A phenylalanine projecting from a helix marked the binding site on the target, a DUF2249 domain-containing protein from Chloroflexota. None of the minibinders described here was made or assayed; all structures and effects on binding were predicted.

Target sequence: MNTQILADKIIELTEHFNRYVFDHPEILDRIPNKAVLVLLDVDDPEFNLANLELAEATPLSAGGQRVHIKMKKQMRTIRQVHWEADIQPTPQLA

Starting binder, 65 residues: SEKVFLLIEYEDDRTRREVLALLAAMPGIFLDEPDGIKVLIRRDEAEELIEELREIFGSRIRISE

Folding the sequences together gives this model.
């Protein structure tokens, strides 16, 4: 996977994860201190392999650990209401 | 543990970039929003972060909870 594409996706997933945590602050209690987060996309195994290889190349500080966070994109169907008008002919009077 | 939401407002784009760079080197969750940089952090870490931000940036930022 291209290094720029990998970096861009890490940034994208990080933003999504941060927003999720803002909506669910209690999840921070489940993350150890000094954790190095490795964000994975359940629908993108090529990215996952590349990001895991990157993470393993990065040294951990003493007492540190890696935590895998599996992200899954959920698609929602948005229904839109549309109104149409049809102008009825008016009977013509002479 | 108790969590705190912080809003960091900045005077210009240079200050914004510098704050983001500092936050990226520290523990914590942050979002760069149009109305400011939002931070989610544990209460016991918030005071140290606020003190460091005020020391580095002074009046270039405003921090509110």
């Amino acid at each position: 996977m291209n290094t720029q594409i990998l970096a861009d996706k890490i940034i994208e997933l990080t933003e999504h994860f941060n927003r999720y945590v803002f909506d669910h602050p209690e999840i921070l209690d489940r993350i150890p201190n000094k954790a190095v987060l490795v964000l994975l996309d359940v629908d993108d195994p090529e990215f996952n392999l590349a990001n895991l290889e990157l993470a393993e190349a990065t040294p951990l500080s003493a007492g540190g650990q890696r935590v895998h966070i599996k992200m899954k994109k959920q698609m929602r169907t948005i229904r839109q209401v549309h109104w149409e008008a049809d102008i009825q002919p008016t009977p013509q009077l002479a | 543990s108790e969590k705190v939401f912080l809003l960091i407002e900045y005077e210009d784009d240079r200050t914004r970039r510098e704050v983001l760079a500092l936050l990226a080197a520290m523990p914590g969750i942050f979002l760069d929003e149009p109305d400011g940089i939002k931070v989610l952090i544990r209460r016991d870490e918030a005071e140290e972060l606020i003190e460091e931000l005020r020391e580095i940036f002074g009046s270039r930022i405003r921090i509110s909870e």

In the starting model, three binder strands and a loop gathered around that phenylalanine, target Phe22, and its nonpolar neighbours Val21, Pro25 and Leu28. Target Asn18 and Arg19 offered polar contacts at one end of this patch, and Asp29 and Asn33 at the other. Each variant was built on and compared with the current lead, initially the starting binder.

L31V was predicted to impair binding severely. Leu31, on the binder's second strand, had rested against target Asn18, Arg19 and Phe22, and the valine variant could not be placed reliably. Valine is shorter and branches next to the backbone, so it may have fallen short of that surface.

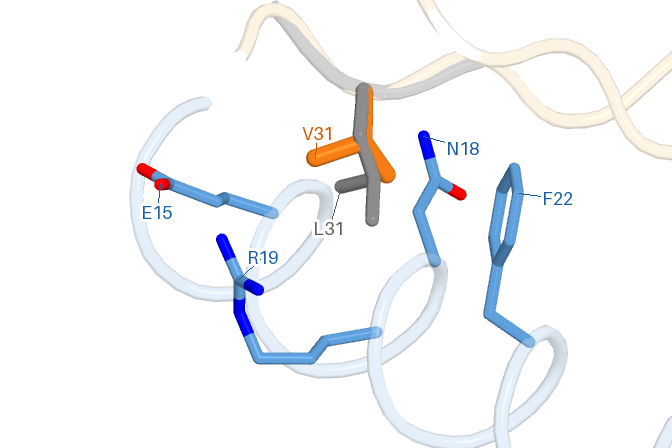
L31V beside target Glu15, Asn18, Arg19 and Phe22, with the old side chain gray, the new one orange and target residues blue. Dashes in these pictures mark polar contacts in a single prediction; the discussion ignores those that don't recur across predictions.

With F30L+K38I, the modelled interface deteriorated sharply. Binder Phe30, on the second strand, had hydrogen-bonded through its backbone to target Asn18, while Lys38, on the third, lay against target Phe22. No dependable pose remained, and the damage could not be assigned to either change.

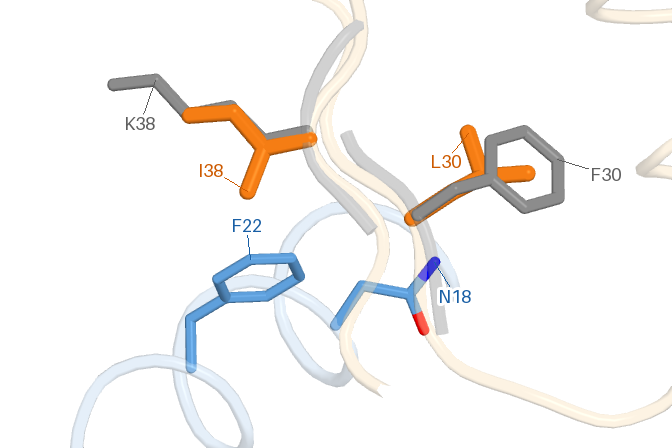
F30L+K38I with target Asn18 and Phe22.

I29Y left predicted binding essentially unchanged, and the starting binder remained the current lead. Ile29, in a binder loop, had contacted target Asn18, Val21 and Phe22. The larger tyrosine gave up Phe22 but reached target Phe17, Leu28 and Leu37, an exchange that apparently brought no net benefit.

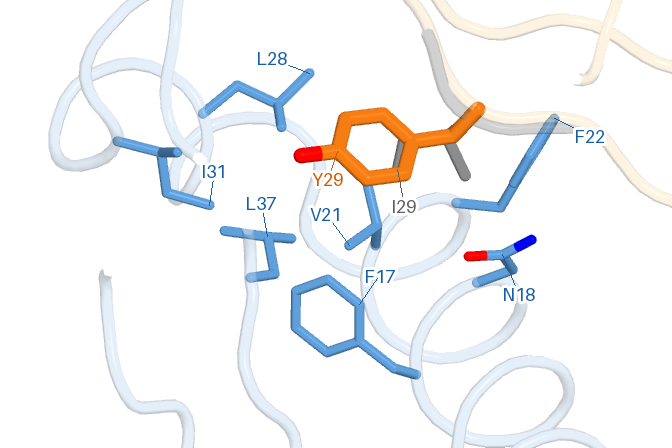
I29Y among target Phe17, Asn18, Val21, Phe22, Leu28 and Leu37.

K3R was predicted to impair binding. Lys3, on the binder's first strand, had lain across target Pro25 and Leu28 and formed a salt bridge with Asp29. Arginine kept the charge but left the pose uncertain, suggesting that its broad, flat tip fitted less well than lysine's compact amine.

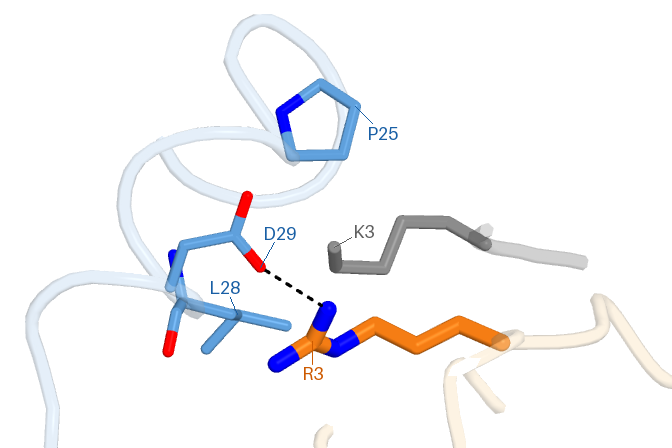
K3R near target Pro25, Leu28 and Asp29.

Under R42Y, the modelled interface deteriorated. Arg42, on the binder's third strand, had hydrogen-bonded to target Asn33, and the variant had no well-defined placement. A rigid, neutral ring was probably a poor substitute for a flexible, charged hydrogen-bond donor.

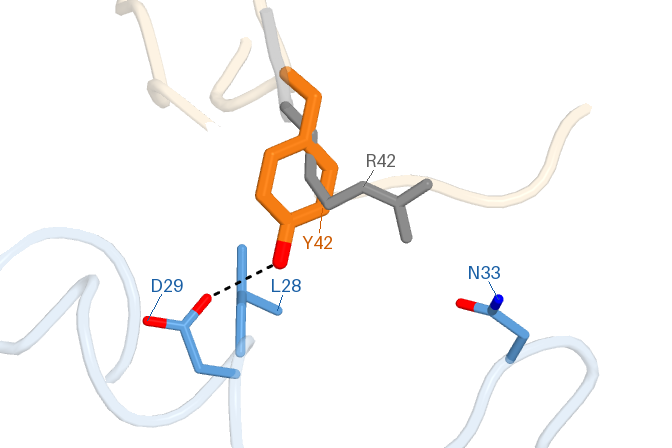
R42Y with target Leu28, Asp29 and Asn33.

R42A was predicted to impair binding greatly. Alanine's methyl group could not reproduce the hydrogen bond to target Asn33, and the pose was again unreliable. This position seemed to need both reach and a polar tip.

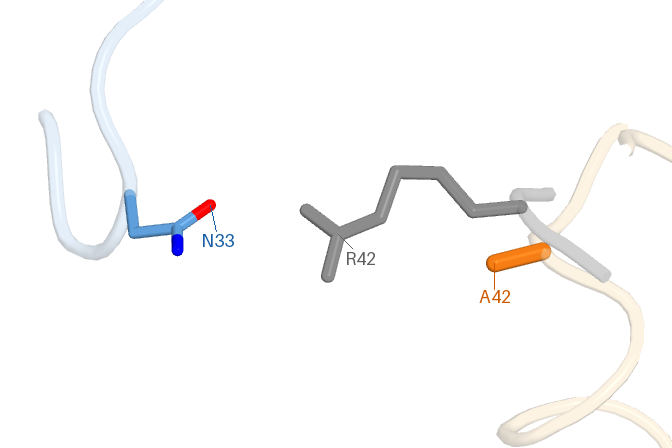
R42A beside target Asn33.

F30W+L40F made the modelled interface deteriorate markedly. Leu40, on the binder's third strand, had nestled among target Val21, Phe22, Pro25 and Leu28, while the backbone of binder Phe30 bonded to target Asn18. Either larger side chain might have caused crowding, but without a trustworthy pose the cause stayed unresolved.

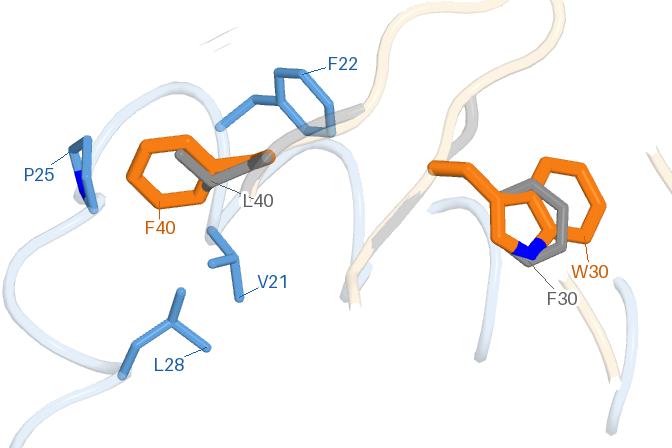
F30W+L40F with target Val21, Phe22, Pro25 and Leu28.

S1M was predicted to impair binding. The binder's N-terminal serine had hydrogen-bonded to target Asp29 through both backbone and side chain. Methionine has no hydroxyl to offer the carboxylate, which may explain why the variant settled into no clear pose.

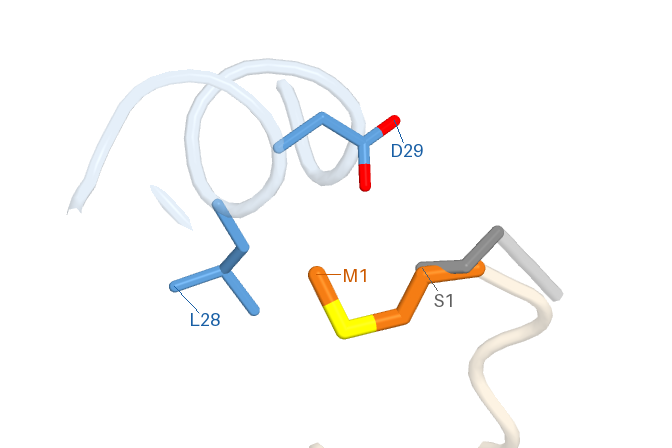
S1M near target Leu28 and Asp29.

For I29L+R42L, the modelled interface deteriorated severely. One change reshaped the binder's contact with target Asn18, Val21 and Phe22, and the other removed its donor to target Asn33. The pose became uncertain; earlier results at position 42 made R42L a plausible cause, although neither change was examined alone.

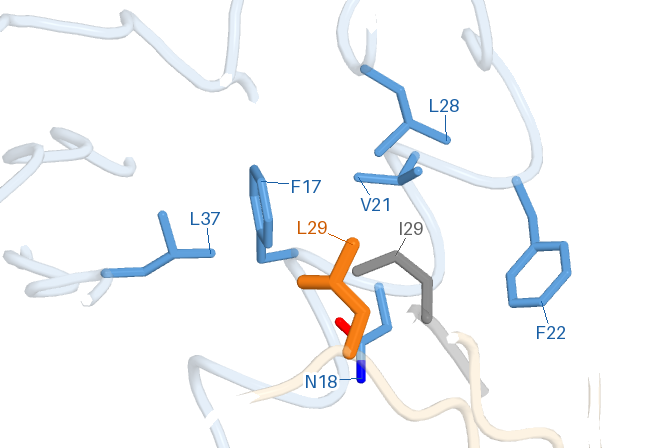
I29L among target Phe17, Asn18, Val21, Phe22, Leu28 and Leu37.

P27S was predicted to improve binding, and this variant became the current lead. Neither proline nor serine at this binder loop position made a persistent target contact, so direct contacts did not explain the gain. Removing proline's ring may have let the loop adopt a more suitable shape.

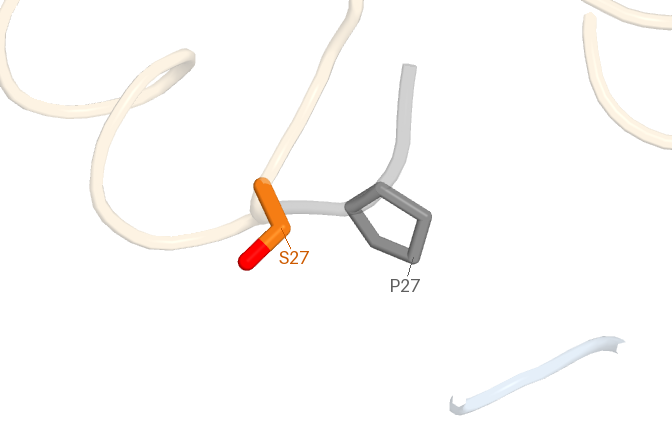
P27S in the binder loop, with no target residue close enough to be drawn.

With G28V, the modelled interface improved, and the change was carried forward alongside P27S. Glycine and valine at this loop position both merely grazed target Asn18, and binder Phe5 lost a contact with target Pro25. The benefit was not evident from the contacts, though valine may have steadied the loop by restricting its backbone.

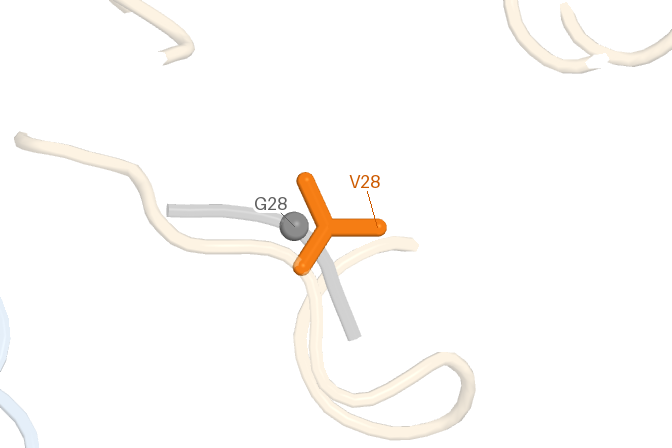
G28V in the binder loop, with no target residue within drawing range.

F5Y was predicted to improve binding and joined the current lead. On the binder's first strand, tyrosine leaned against target Phe22 just as phenylalanine had. No new hydrogen bond to the target appeared, leaving the reason unclear; the hydroxyl may have suited a partly exposed edge.

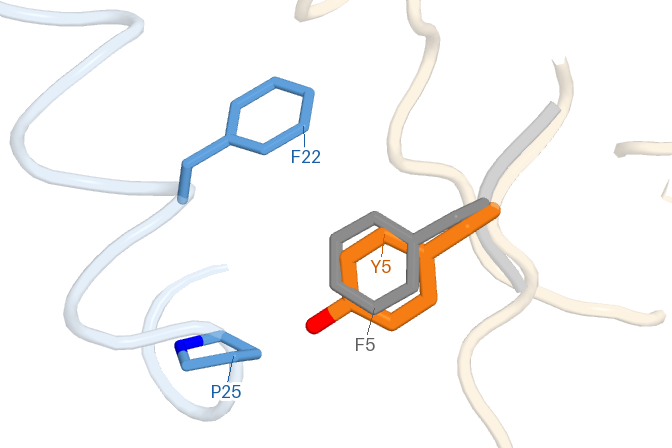
F5Y beside target Phe22 and Pro25.

After F30Y+R42K, the modelled interface improved, and both changes were kept. Binder Tyr30 preserved the backbone hydrogen bond to target Asn18. Binder Arg42 had by then been bonding to the backbones of target Leu28 and Ile31; lysine kept the Ile31 bond, lay against Leu28 and bonded to Asn33. Elsewhere, binder Ser27 gained contact with target Val36 and Leu37, and binder Asp44 hydrogen-bonded to target Asn33. The binder appeared to seat more fully, but neither change could be credited alone.

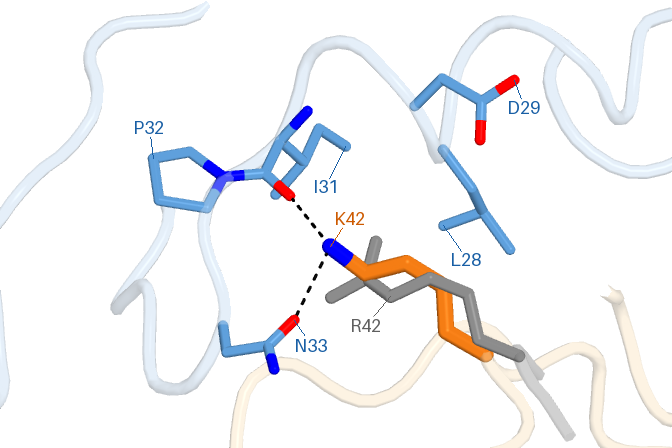
R42K with target Leu28, Asp29, Ile31, Pro32 and Asn33.

S27A was predicted to impair binding. In the current lead, Ser27 touched target Val36 and Leu37 and hydrogen-bonded to the Leu37 backbone, whereas alanine held no lasting contact. Binder Glu45 also lost its bond to the backbone of target Lys34, although Lys42 gained one to that of target Leu28. The serine hydroxyl probably tethered the loop to the target's strand.

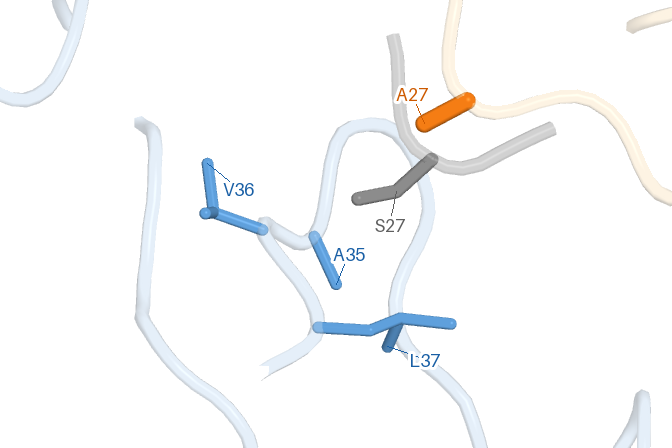
S27A near target Ala35, Val36 and Leu37.

K42Y caused the modelled interface to deteriorate sharply. Tyrosine still touched target Leu28, but traded lysine's hydrogen bonds to target Ile31 and Asn33 for bonds to Leu28 and Asp29. Binder Ser1 lost its hold on Asp29, and binder Asp44 its bond to Asn33. The ring seemed to compete for a partner already engaged while abandoning the target's loop.

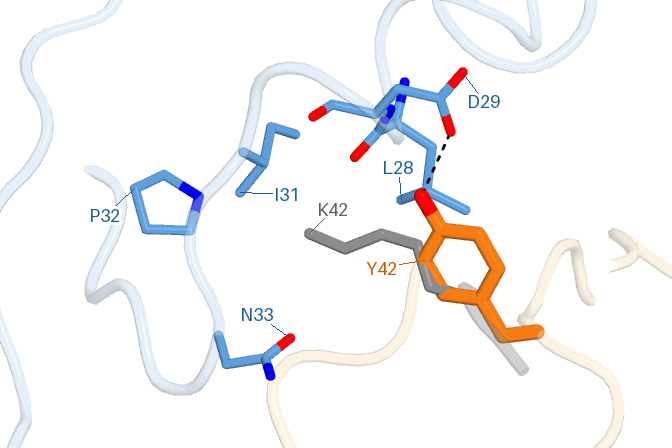
K42Y with target Leu28, Asp29, Ile31, Pro32 and Asn33.

I29Y, now applied to the current lead, was predicted to impair binding severely. Isoleucine had contacted target Phe17, Asn18, Val21 and Phe22; tyrosine reached Leu28 but left Asn18 and Phe22. Binder Tyr5 gained a hydrogen bond to the Phe22 backbone, yet binder Ser27 came away from target Val36 and Leu37. The starting binder had lacked that attachment, which may be why the same bulky change had been neutral there.

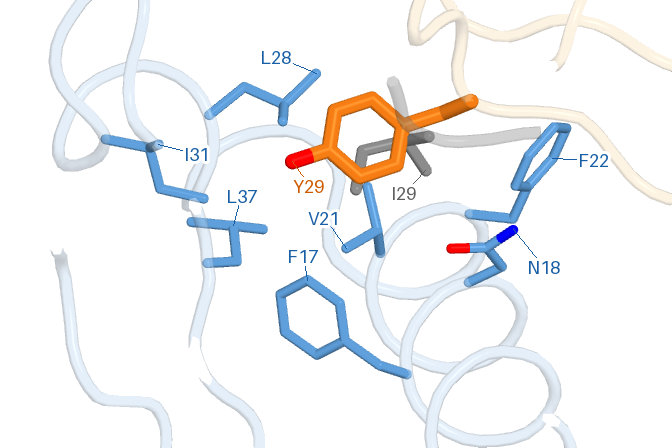
I29Y beside target Phe17, Asn18, Val21, Phe22, Leu28 and Leu37.

With K38L+L40R, the modelled interface deteriorated. Binder Leu38 maintained the contact with target Phe22, but Arg40 touched only target Phe22 and Pro25, losing Val21 and Leu28. A new bond from binder Lys42 to the Leu28 backbone did not compensate. Placing a charge on this nonpolar patch was a likely cost, though the changes were not separated.

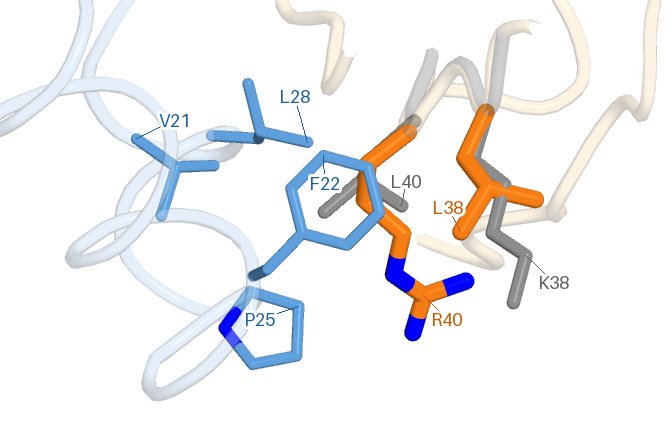
K38L+L40R with target Val21, Phe22, Pro25 and Leu28.

L31F was predicted to impair binding. Phenylalanine met target Asn18, Arg19 and Phe22 as leucine had, but the salt bridge between binder Glu33 and target Arg19 disappeared, perhaps displaced by the ring. Together with L31V, this suggested a position closely matched to leucine's size and shape.

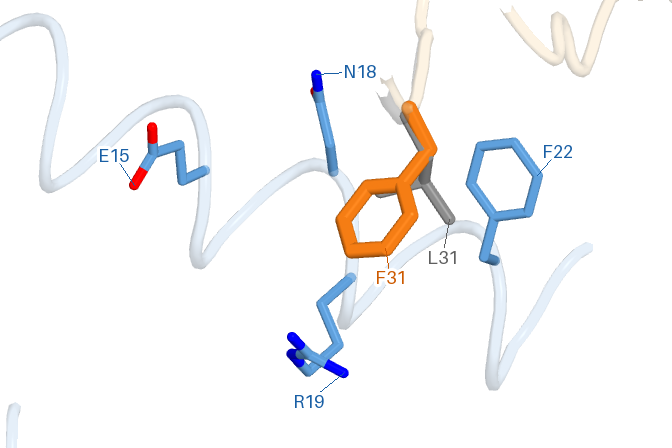
L31F near target Glu15, Asn18, Arg19 and Phe22.

The best design overall carried F5Y+P27S+G28V+F30Y+R42K. Its interface was modelled with confidence, and its predicted binding was greatly improved over that of the starting binder.

Final binder: SEKVYLLIEYEDDRTRREVLALLAAMSVIYLDEPDGIKVLIKRDEAEELIEELREIFGSRIRISE

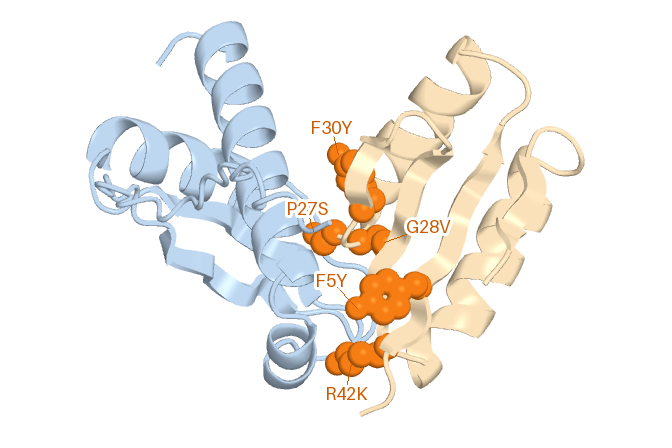
The final complex, with the target pale blue, the binder pale orange and side chains that differ from the start as orange spheres.

Taken together, the predictions favored a binder that enclosed target Phe22 and its nonpolar neighbours with closely fitted side chains: tyrosine at position 5, isoleucine at 29, leucines at 31 and 40, and the long chain of Lys38. In the binder loop, they favored a small hydroxyl side chain at 27 to meet the backbone of target Leu37, and valine over glycine at 28.

Around this core, the preferred design made polar contacts at both ends. Binder Ser1 and Lys3 engaged target Asp29, binder Glu33 paired with target Arg19, and the backbone of binder Tyr30 bonded to target Asn18. A long, flexible, positively charged residue at 42, lysine in the best design, joined binder Asp44 and Glu45 in holding the target loop from Ile31 to Lys34.

The predictions disfavored a smaller or larger residue at binder position 31, arginine at 3, removal of the hydroxyl at 1 or 27, alanine or tyrosine at 42, and tyrosine at 29 once the loop was attached. Phenylalanine or arginine at 40 and branched nonpolar residues at 38 also fared poorly, although only in paired changes. New contacts were not expected to help when they came at the expense of established ones.